# Mutating a nanobody against acylphosphatase

The target is acylphosphatase from Polaromonas naphthalenivorans.

Target sequence: MQSDKDKTFDSWLVKAIGRVQGVGYRDACIRYARAQDITGWVRNRVDGSVELMLQGSKEQLADMCRWLRDGIPAAHVEKLEVSKVPPPSPRLNRFDRLPNL

Starting nanobody, numbered sequentially along the chain: QVQLVESGGGMVQPGGSLRLSCAASGFTVSESWMSWVRRAPGKGPEWVSTILPDGSYISYADSVKGRFTISRDNAKNTLYLQMNSLKPEDTALYYCARYTPGTGGEGTQHWGQGTQVTVSS

In silico complex, binder last:
Amino acid sequence: MQSDKDKTFDSWLVKAIGRVQGVGYRDACIRYARAQDITGWVRNRVDGSVELMLQGSKEQLADMCRWLRDGIPAAHVEKLEVSKVPPPSPRLNRFDRLPNL
Amino acid sequence: QVQLVESGGGMVQPGGSLRLSCAASGFTVSESWMSWVRRAPGKGPEWVSTILPDGSYISYADSVKGRFTISRDNAKNTLYLQMNSLKPEDTALYYCARYTPGTGGEGTQHWGQGTQVTVSS
């Protein structure tokens, strides 16, 4: 349960680059995000990257990004590009897998 | 340089329809995160709808869901918002916005000048 005293709600667009496709990365992202009450989505990109939208508190999203780098044993993340989405941003209620692009 | 030109606004009665257009130049709409945002009198900006690159994901604010439809025409590099069943509370200046990811910081948004929608008896 998130505290009423959180002052910010952030939306971050994240691109994971490296050996991140075909290794169960998206399924791991979905399970972890849902367990942490992070909303958003995840998908594969044609360029070999995994792209995520993450919504939650700054603390939740920072933790998620640390986990995205180091928390999935079958993956080798070379770079994690994080871009904050300025408000107003979409409000998402779930964490979903999107079709690959 | 990036330009967004909104059009199609006007005055309508409650229950009416309008279609807004956003002509884009300096970038490709189908490769961009595009949104409609509105600003009602005396209020801050309110997100309305978003379409991700290639149209793979579309979302709407609860207040417009079922009444508004975002779309685009890639050949014309143009974003649209079809607005049906308009209500007085939809009165606002409507902006087309493009989000560009940053590197390690905030992304940037570009906004058009807006097109006015007025819904009144």

However plausible they look, all structures and binding effects here are computed predictions, not measurements.

## 1. Gly107 to Pro

Problem: What does Gly107 to Pro do in the binder's CDR3 loop?

Solution: The mutant is inferior by the score, so the starting nanobody remains the working design. Gly107 forms a backbone hydrogen bond with target Lys84, whereas the mutant cannot be placed reliably. Proline is rigid and lacks an amide hydrogen, which may spoil that pairing.

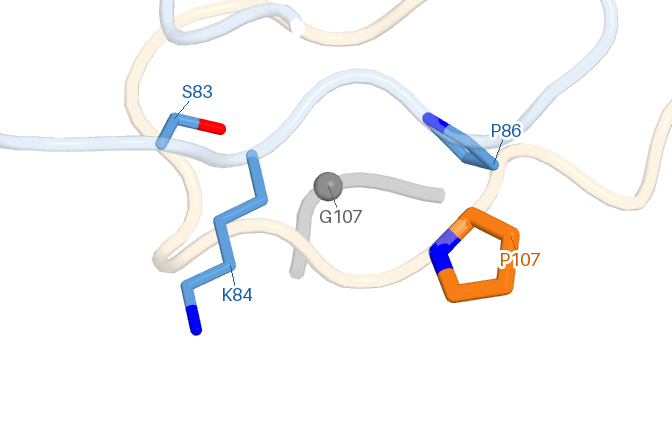
Gly107 to Pro overlaid on the earlier pose, with the old residue gray, the new orange, and target Ser83, Lys84 and Pro86 blue. Dashes in these pictures mark polar contacts in a single prediction; the text goes by what most predictions agree on, which may be fewer bonds.

## 2. Positions 31, 99 and 102

Problem: How do Glu31 to Ser, Tyr99 to Phe and Gly102 to Pro fare together?

Solution: A weaker binder is expected. Glu31 has no lasting contact, but Tyr99 and the Gly102 backbone both hydrogen-bond to target Ser83. Disturbing those bonds may matter, though the mutant's pose is uncertain.

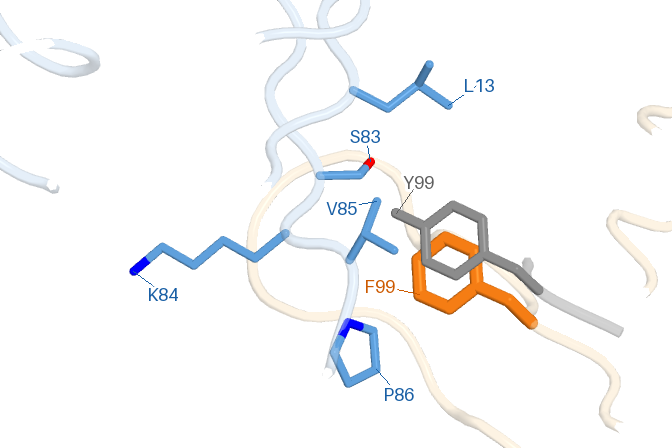
Tyr99 to Phe near target Leu13 and Ser83 through Pro86.

## 3. Gly102 to Ser

Problem: What about Gly102 to Ser alone?

Solution: Superior by the score, this becomes the working design. The backbone bond to target Ser83 survives, and binder Thr103 now rests against target Glu81. Serine, less flexible than glycine, may steady CDR3.

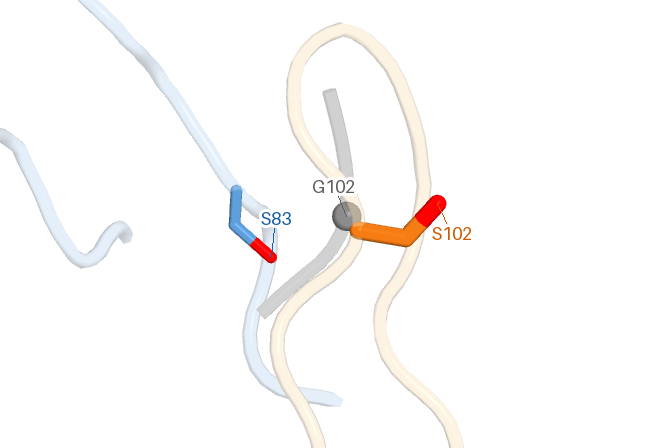
Gly102 to Ser beside target Ser83.

## 4. Glu106 to Gly

Problem: What follows from Glu106 to Gly in CDR3?

Solution: The mutant is expected to be a far weaker binder. Glu106 lies against target Pro86, and with glycine no dependable pose emerges. Removing the side chain may both cost that contact and loosen the loop.

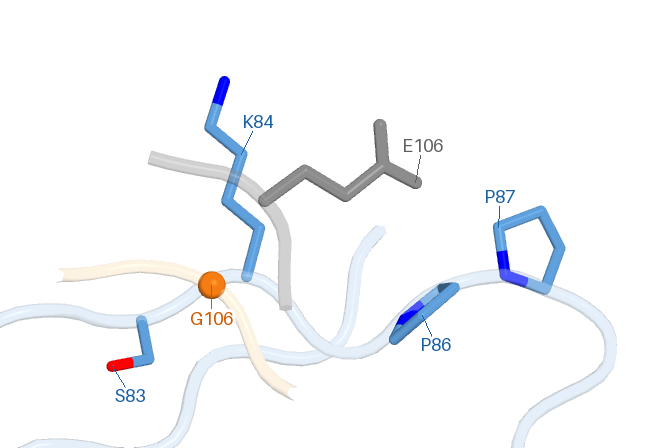
Glu106 to Gly near target Lys84, Pro86 and Pro87.

## 5. Tyr99 to Arg

Problem: How does CDR3 respond to Tyr99 to Arg?

Solution: By the score, the result is far inferior. Tyr99 hydrogen-bonds to target Ser83 and Lys84 and covers Val85 and Pro86. The mutant's placement is unclear, but a flexible, charged side chain probably suits that nonpolar patch poorly.

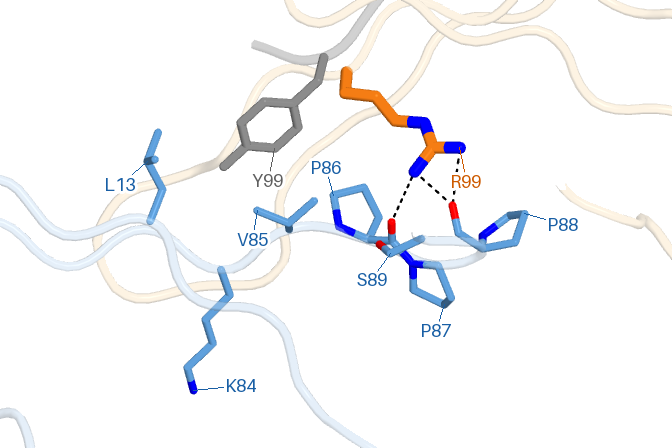
Tyr99 to Arg near target Leu13, Val85 and Pro86.

## 6. Positions 57, 102 and 106

Problem: What happens with Tyr57 to Met, Ser102 to Tyr and Glu106 to Phe?

Solution: A much weaker binder is predicted. The original residues engage the target at Trp41 and Leu98, at Ser83, and at Pro86, respectively. Two new rings might crowd CDR3, but without a trustworthy pose the cause stays open.

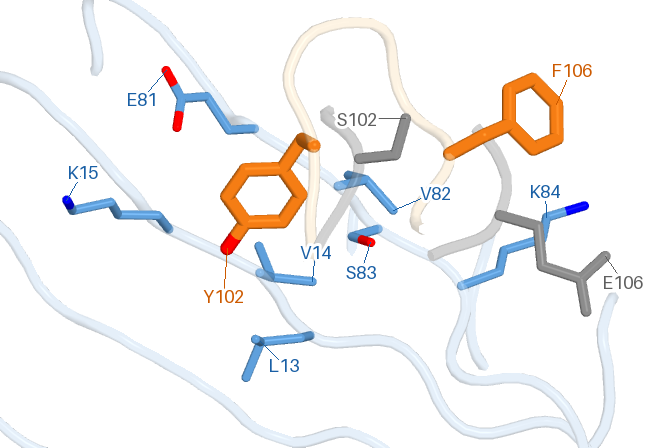
Ser102 to Tyr and Glu106 to Phe near target Leu13 and Glu81 through Lys84.

## 7. Positions 57, 99 and 107

Problem: Where do Tyr57 to Val, Tyr99 to Phe and Gly107 to Arg lead?

Solution: This mutant is far inferior by the score and has no convincing pose. It removes a ring that meets target Trp41 and Leu98, a hydroxyl near Ser83 and a glycine paired with Lys84. Any of these could contribute.

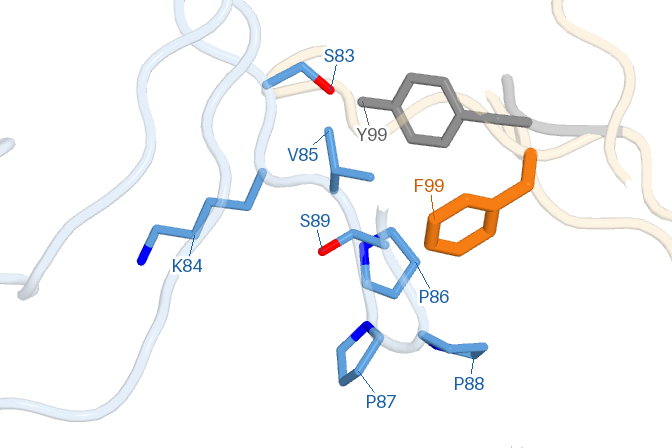
Tyr99 to Phe overlaid on the earlier pose, near target Ser83 through Ser89.

## 8. Positions 33, 56 and 99

Problem: What comes of Trp33 to Tyr, Ser56 to Ala and Tyr99 to Asn?

Solution: Binding is expected to be much weaker. Trp33 in CDR1 spans target Leu13, Met53, Val85 and Pro90, while Ser56 hydrogen-bonds to target Arg43. The mutant cannot be positioned with confidence, but shrinking both Trp33 and Tyr99 plausibly sacrifices nonpolar packing.

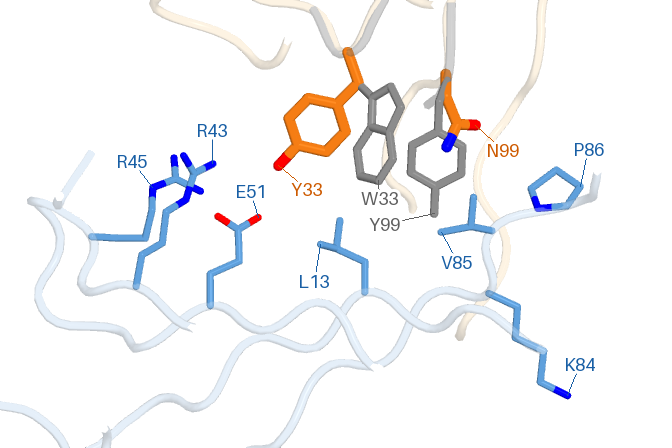
Tyr99 to Asn and Trp33 to Tyr overlaid on the earlier pose, near target Leu13, Arg43 and Val85.

## 9. Positions 99, 104 and 109

Problem: How do Tyr99 to Phe, Gly104 to Asp and Gln109 to Tyr fare in CDR3?

Solution: The mutant is expected to be a stronger binder and becomes the working design. Phe99 loses tyrosine's hydrogen bonds but still covers target Val85 and Pro86. Asp104 adds a hydrogen bond to the target's Val82 backbone, and Tyr109 keeps glutamine's contacts with target Pro86 while also bonding to the Pro88 backbone. These gains may offset the lost hydroxyl, though no mutation is isolated.

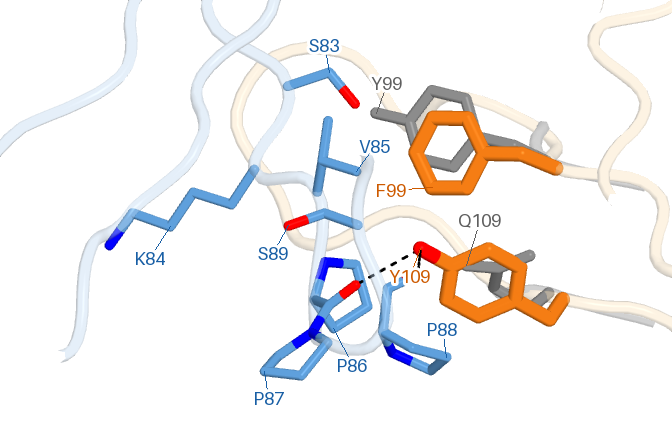
Tyr99 to Phe and Gln109 to Tyr near target Val85, Pro86 and Pro88.

## 10. Positions 52, 54 and 100

Problem: What do Leu52 to Phe, Asp54 to Met and Thr100 to Val change?

Solution: The combination is superior by the score, and all three join the working design. In CDR2, Phe52 reaches target Leu92 as well as Trp41, and Met54 gives target Leu101 a nonpolar neighbour in place of a charge. Val100 makes no stable contact. Binder Ser59 gains a hydrogen bond to the target's Arg91 backbone, while Phe99 leaves target Pro86. Better hydrophobic matching is a plausible explanation.

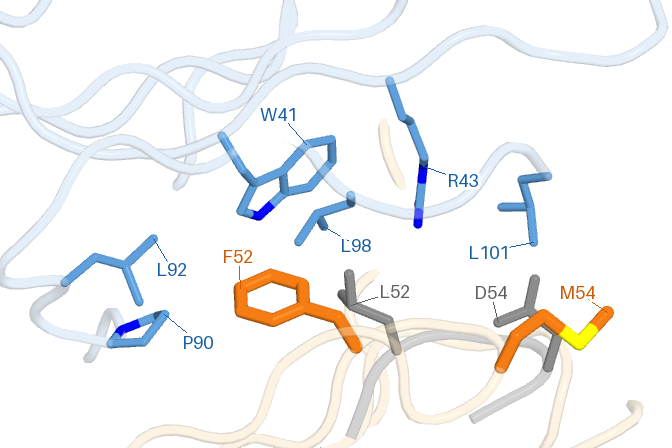
Leu52 to Phe and Asp54 to Met near target Trp41, Leu92 and Leu101.

## 11. Thr108 to Val

Problem: What is the effect of Thr108 to Val in CDR3?

Solution: It is about level by the score, and the working design keeps threonine. Neither residue consistently touches the target, which probably explains the tie.

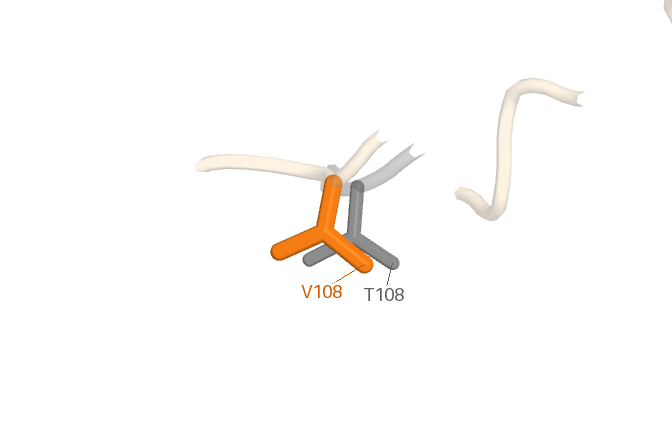
Thr108 to Val, with no target residue close enough to draw.

## 12. Positions 33, 53 and 105

Problem: How do Trp33 to Tyr, Pro53 to Asp and Gly105 to Gln play out?

Solution: The prediction is a weaker binder. Tyr33 hydrogen-bonds to target Arg43 and Glu51 and touches Leu13 and Trp41, but gives up Met53, Val85 and Pro90. Asp53 forms a salt bridge with target Arg43, which loses its bond to binder Ser56. Gln105 retains backbone pairing with target Lys84 but not Val82. The new polar contacts apparently cannot repay these losses.

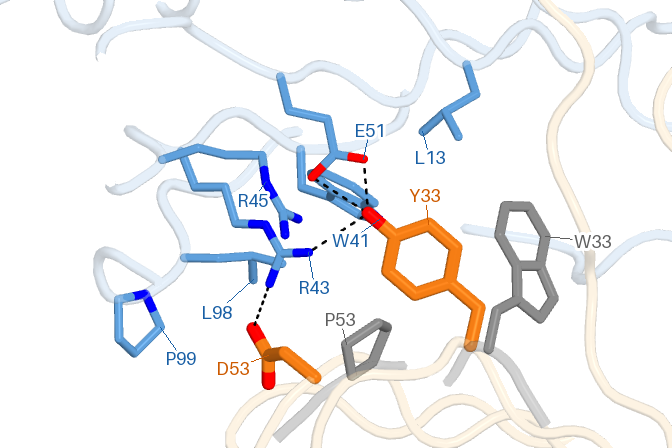
Trp33 to Tyr and Pro53 to Asp near target Trp41, Arg43 and Glu51.

## 13. Positions 56, 101 and 104

Problem: What results from Ser56 to Ile, Pro101 to Tyr and Asp104 to Glu?

Solution: The score marks this mutant as far inferior. Ile56 loses serine's contacts with target Arg43 and Leu98, and binder Gly105 unpairs from target Val82, which residue 104 only grazes before and after. Those losses may outweigh the gains: Tyr101 reaches target Ser83, Phe52 meets target Pro90, and the Pro53 backbone bonds to target Arg43.

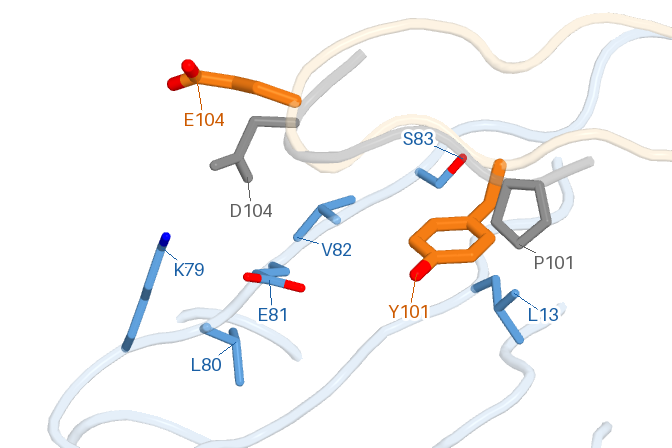
Pro101 to Tyr and Asp104 to Glu near target Leu13, Val82 and Ser83.

## 14. Positions 50, 56 and 106

Problem: What about Thr50 to Trp, Ser56 to Leu and Glu106 to Gly?

Solution: A far weaker binder is expected, with no reliable pose. Tryptophan may be too large where Thr50 meets target Pro90, and leucine's side chain cannot hydrogen-bond to target Arg43. However, Glu106 to Gly was very costly alone and might suffice here.

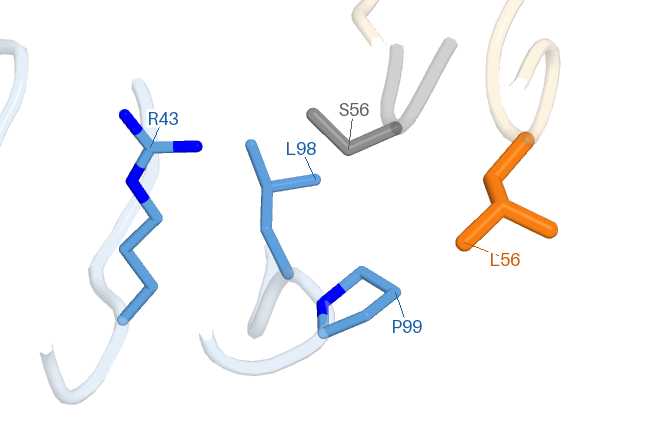
Ser56 to Leu near target Arg43, Leu98 and Pro99.

## 15. Positions 59, 99 and 109

Problem: How does the binder take Ser59 to Tyr, Phe99 to Asp and Tyr109 to Trp?

Solution: It is far inferior by the score, and its placement is unresolved. The mutations may break the bonds from Ser59 and Tyr109 to the target backbone, and put a charge where Phe99 covers target Val85.

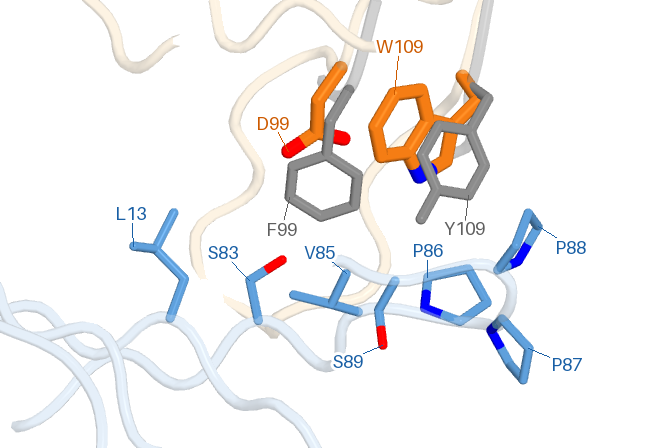
Tyr109 to Trp and Phe99 to Asp overlaid on the earlier pose, near target Val85, Pro86 and Pro88.

## 16. Phe52 to Met

Problem: What does Phe52 to Met do in CDR2?

Solution: This is expected to be a weaker binder. Methionine touches target Trp41 but misses Leu92, and binder Ser59 loses its bond to target Arg91. Leucine lacked the same contacts, suggesting that the broad ring fits this site better.

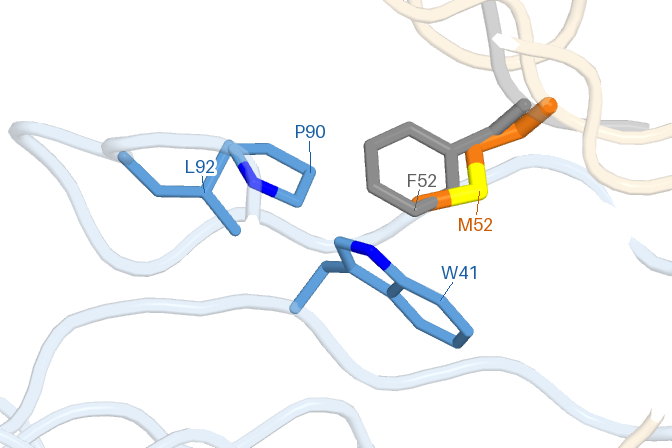
Phe52 to Met near target Trp41, Pro90 and Leu92.

## 17. Tyr109 to Ile

Problem: How does Tyr109 to Ile fare in CDR3?

Solution: By the score, it is inferior. Isoleucine still touches target Pro86 but loses the hydrogen bonds to the Pro86 and Pro88 backbone. Binder Trp111 also leaves target Pro88, although Phe99 regains target Pro86. Packing alone seems a poor substitute for tyrosine's reach and hydroxyl.

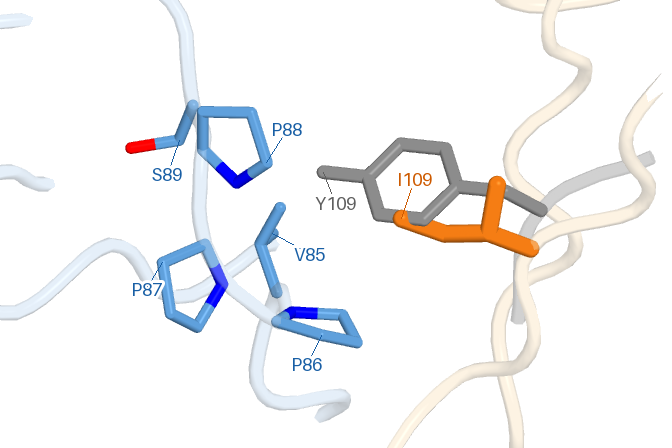
Tyr109 to Ile near target Val85 through Ser89.

## What this target wants

The best design carries Leu52 to Phe, Asp54 to Met, Tyr99 to Phe, Thr100 to Val, Gly102 to Ser, Gly104 to Asp and Gln109 to Tyr. It is expected to be a far stronger binder than the start, with moderate confidence in its modelled interface.

Final sequence: QVQLVESGGGMVQPGGSLRLSCAASGFTVSESWMSWVRRAPGKGPEWVSTIFPMGSYISYADSVKGRFTISRDNAKNTLYLQMNSLKPEDTALYYCARFVPSTDGEGTYHWGQGTQVTVSS

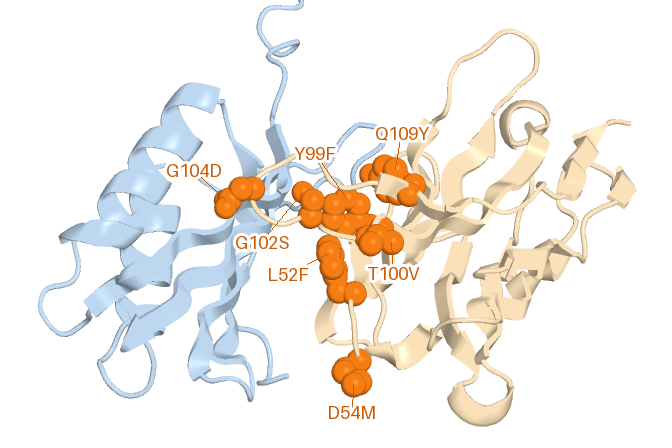
The final complex, with the target pale blue, the binder pale orange and the changed side chains as orange spheres.

The predictions favor broad nonpolar coverage: Trp33 across target Leu13, Met53, Val85 and Pro90, and aromatic rings at binder positions 52 and 57 against target Trp41 and Leu92. Position 99 appears to want Phe or Tyr over target Val85. The binder's framework residues Val37, Pro45, Trp47 and Trp111 surround target Pro88, though none is tested by mutation.

They also favor hydrogen bonds to the target backbone, from Gly105 and Gly107 along target Val82 to Lys84, from Tyr109 to target Pro86 and Pro88, and from Ser59 to target Arg91. A small serine suits binder position 102, and probably 56 beside target Arg43. They disfavor charge at binder position 99, glycine at 106, proline at 107, and the nonaromatic residues tried at 52 and 109.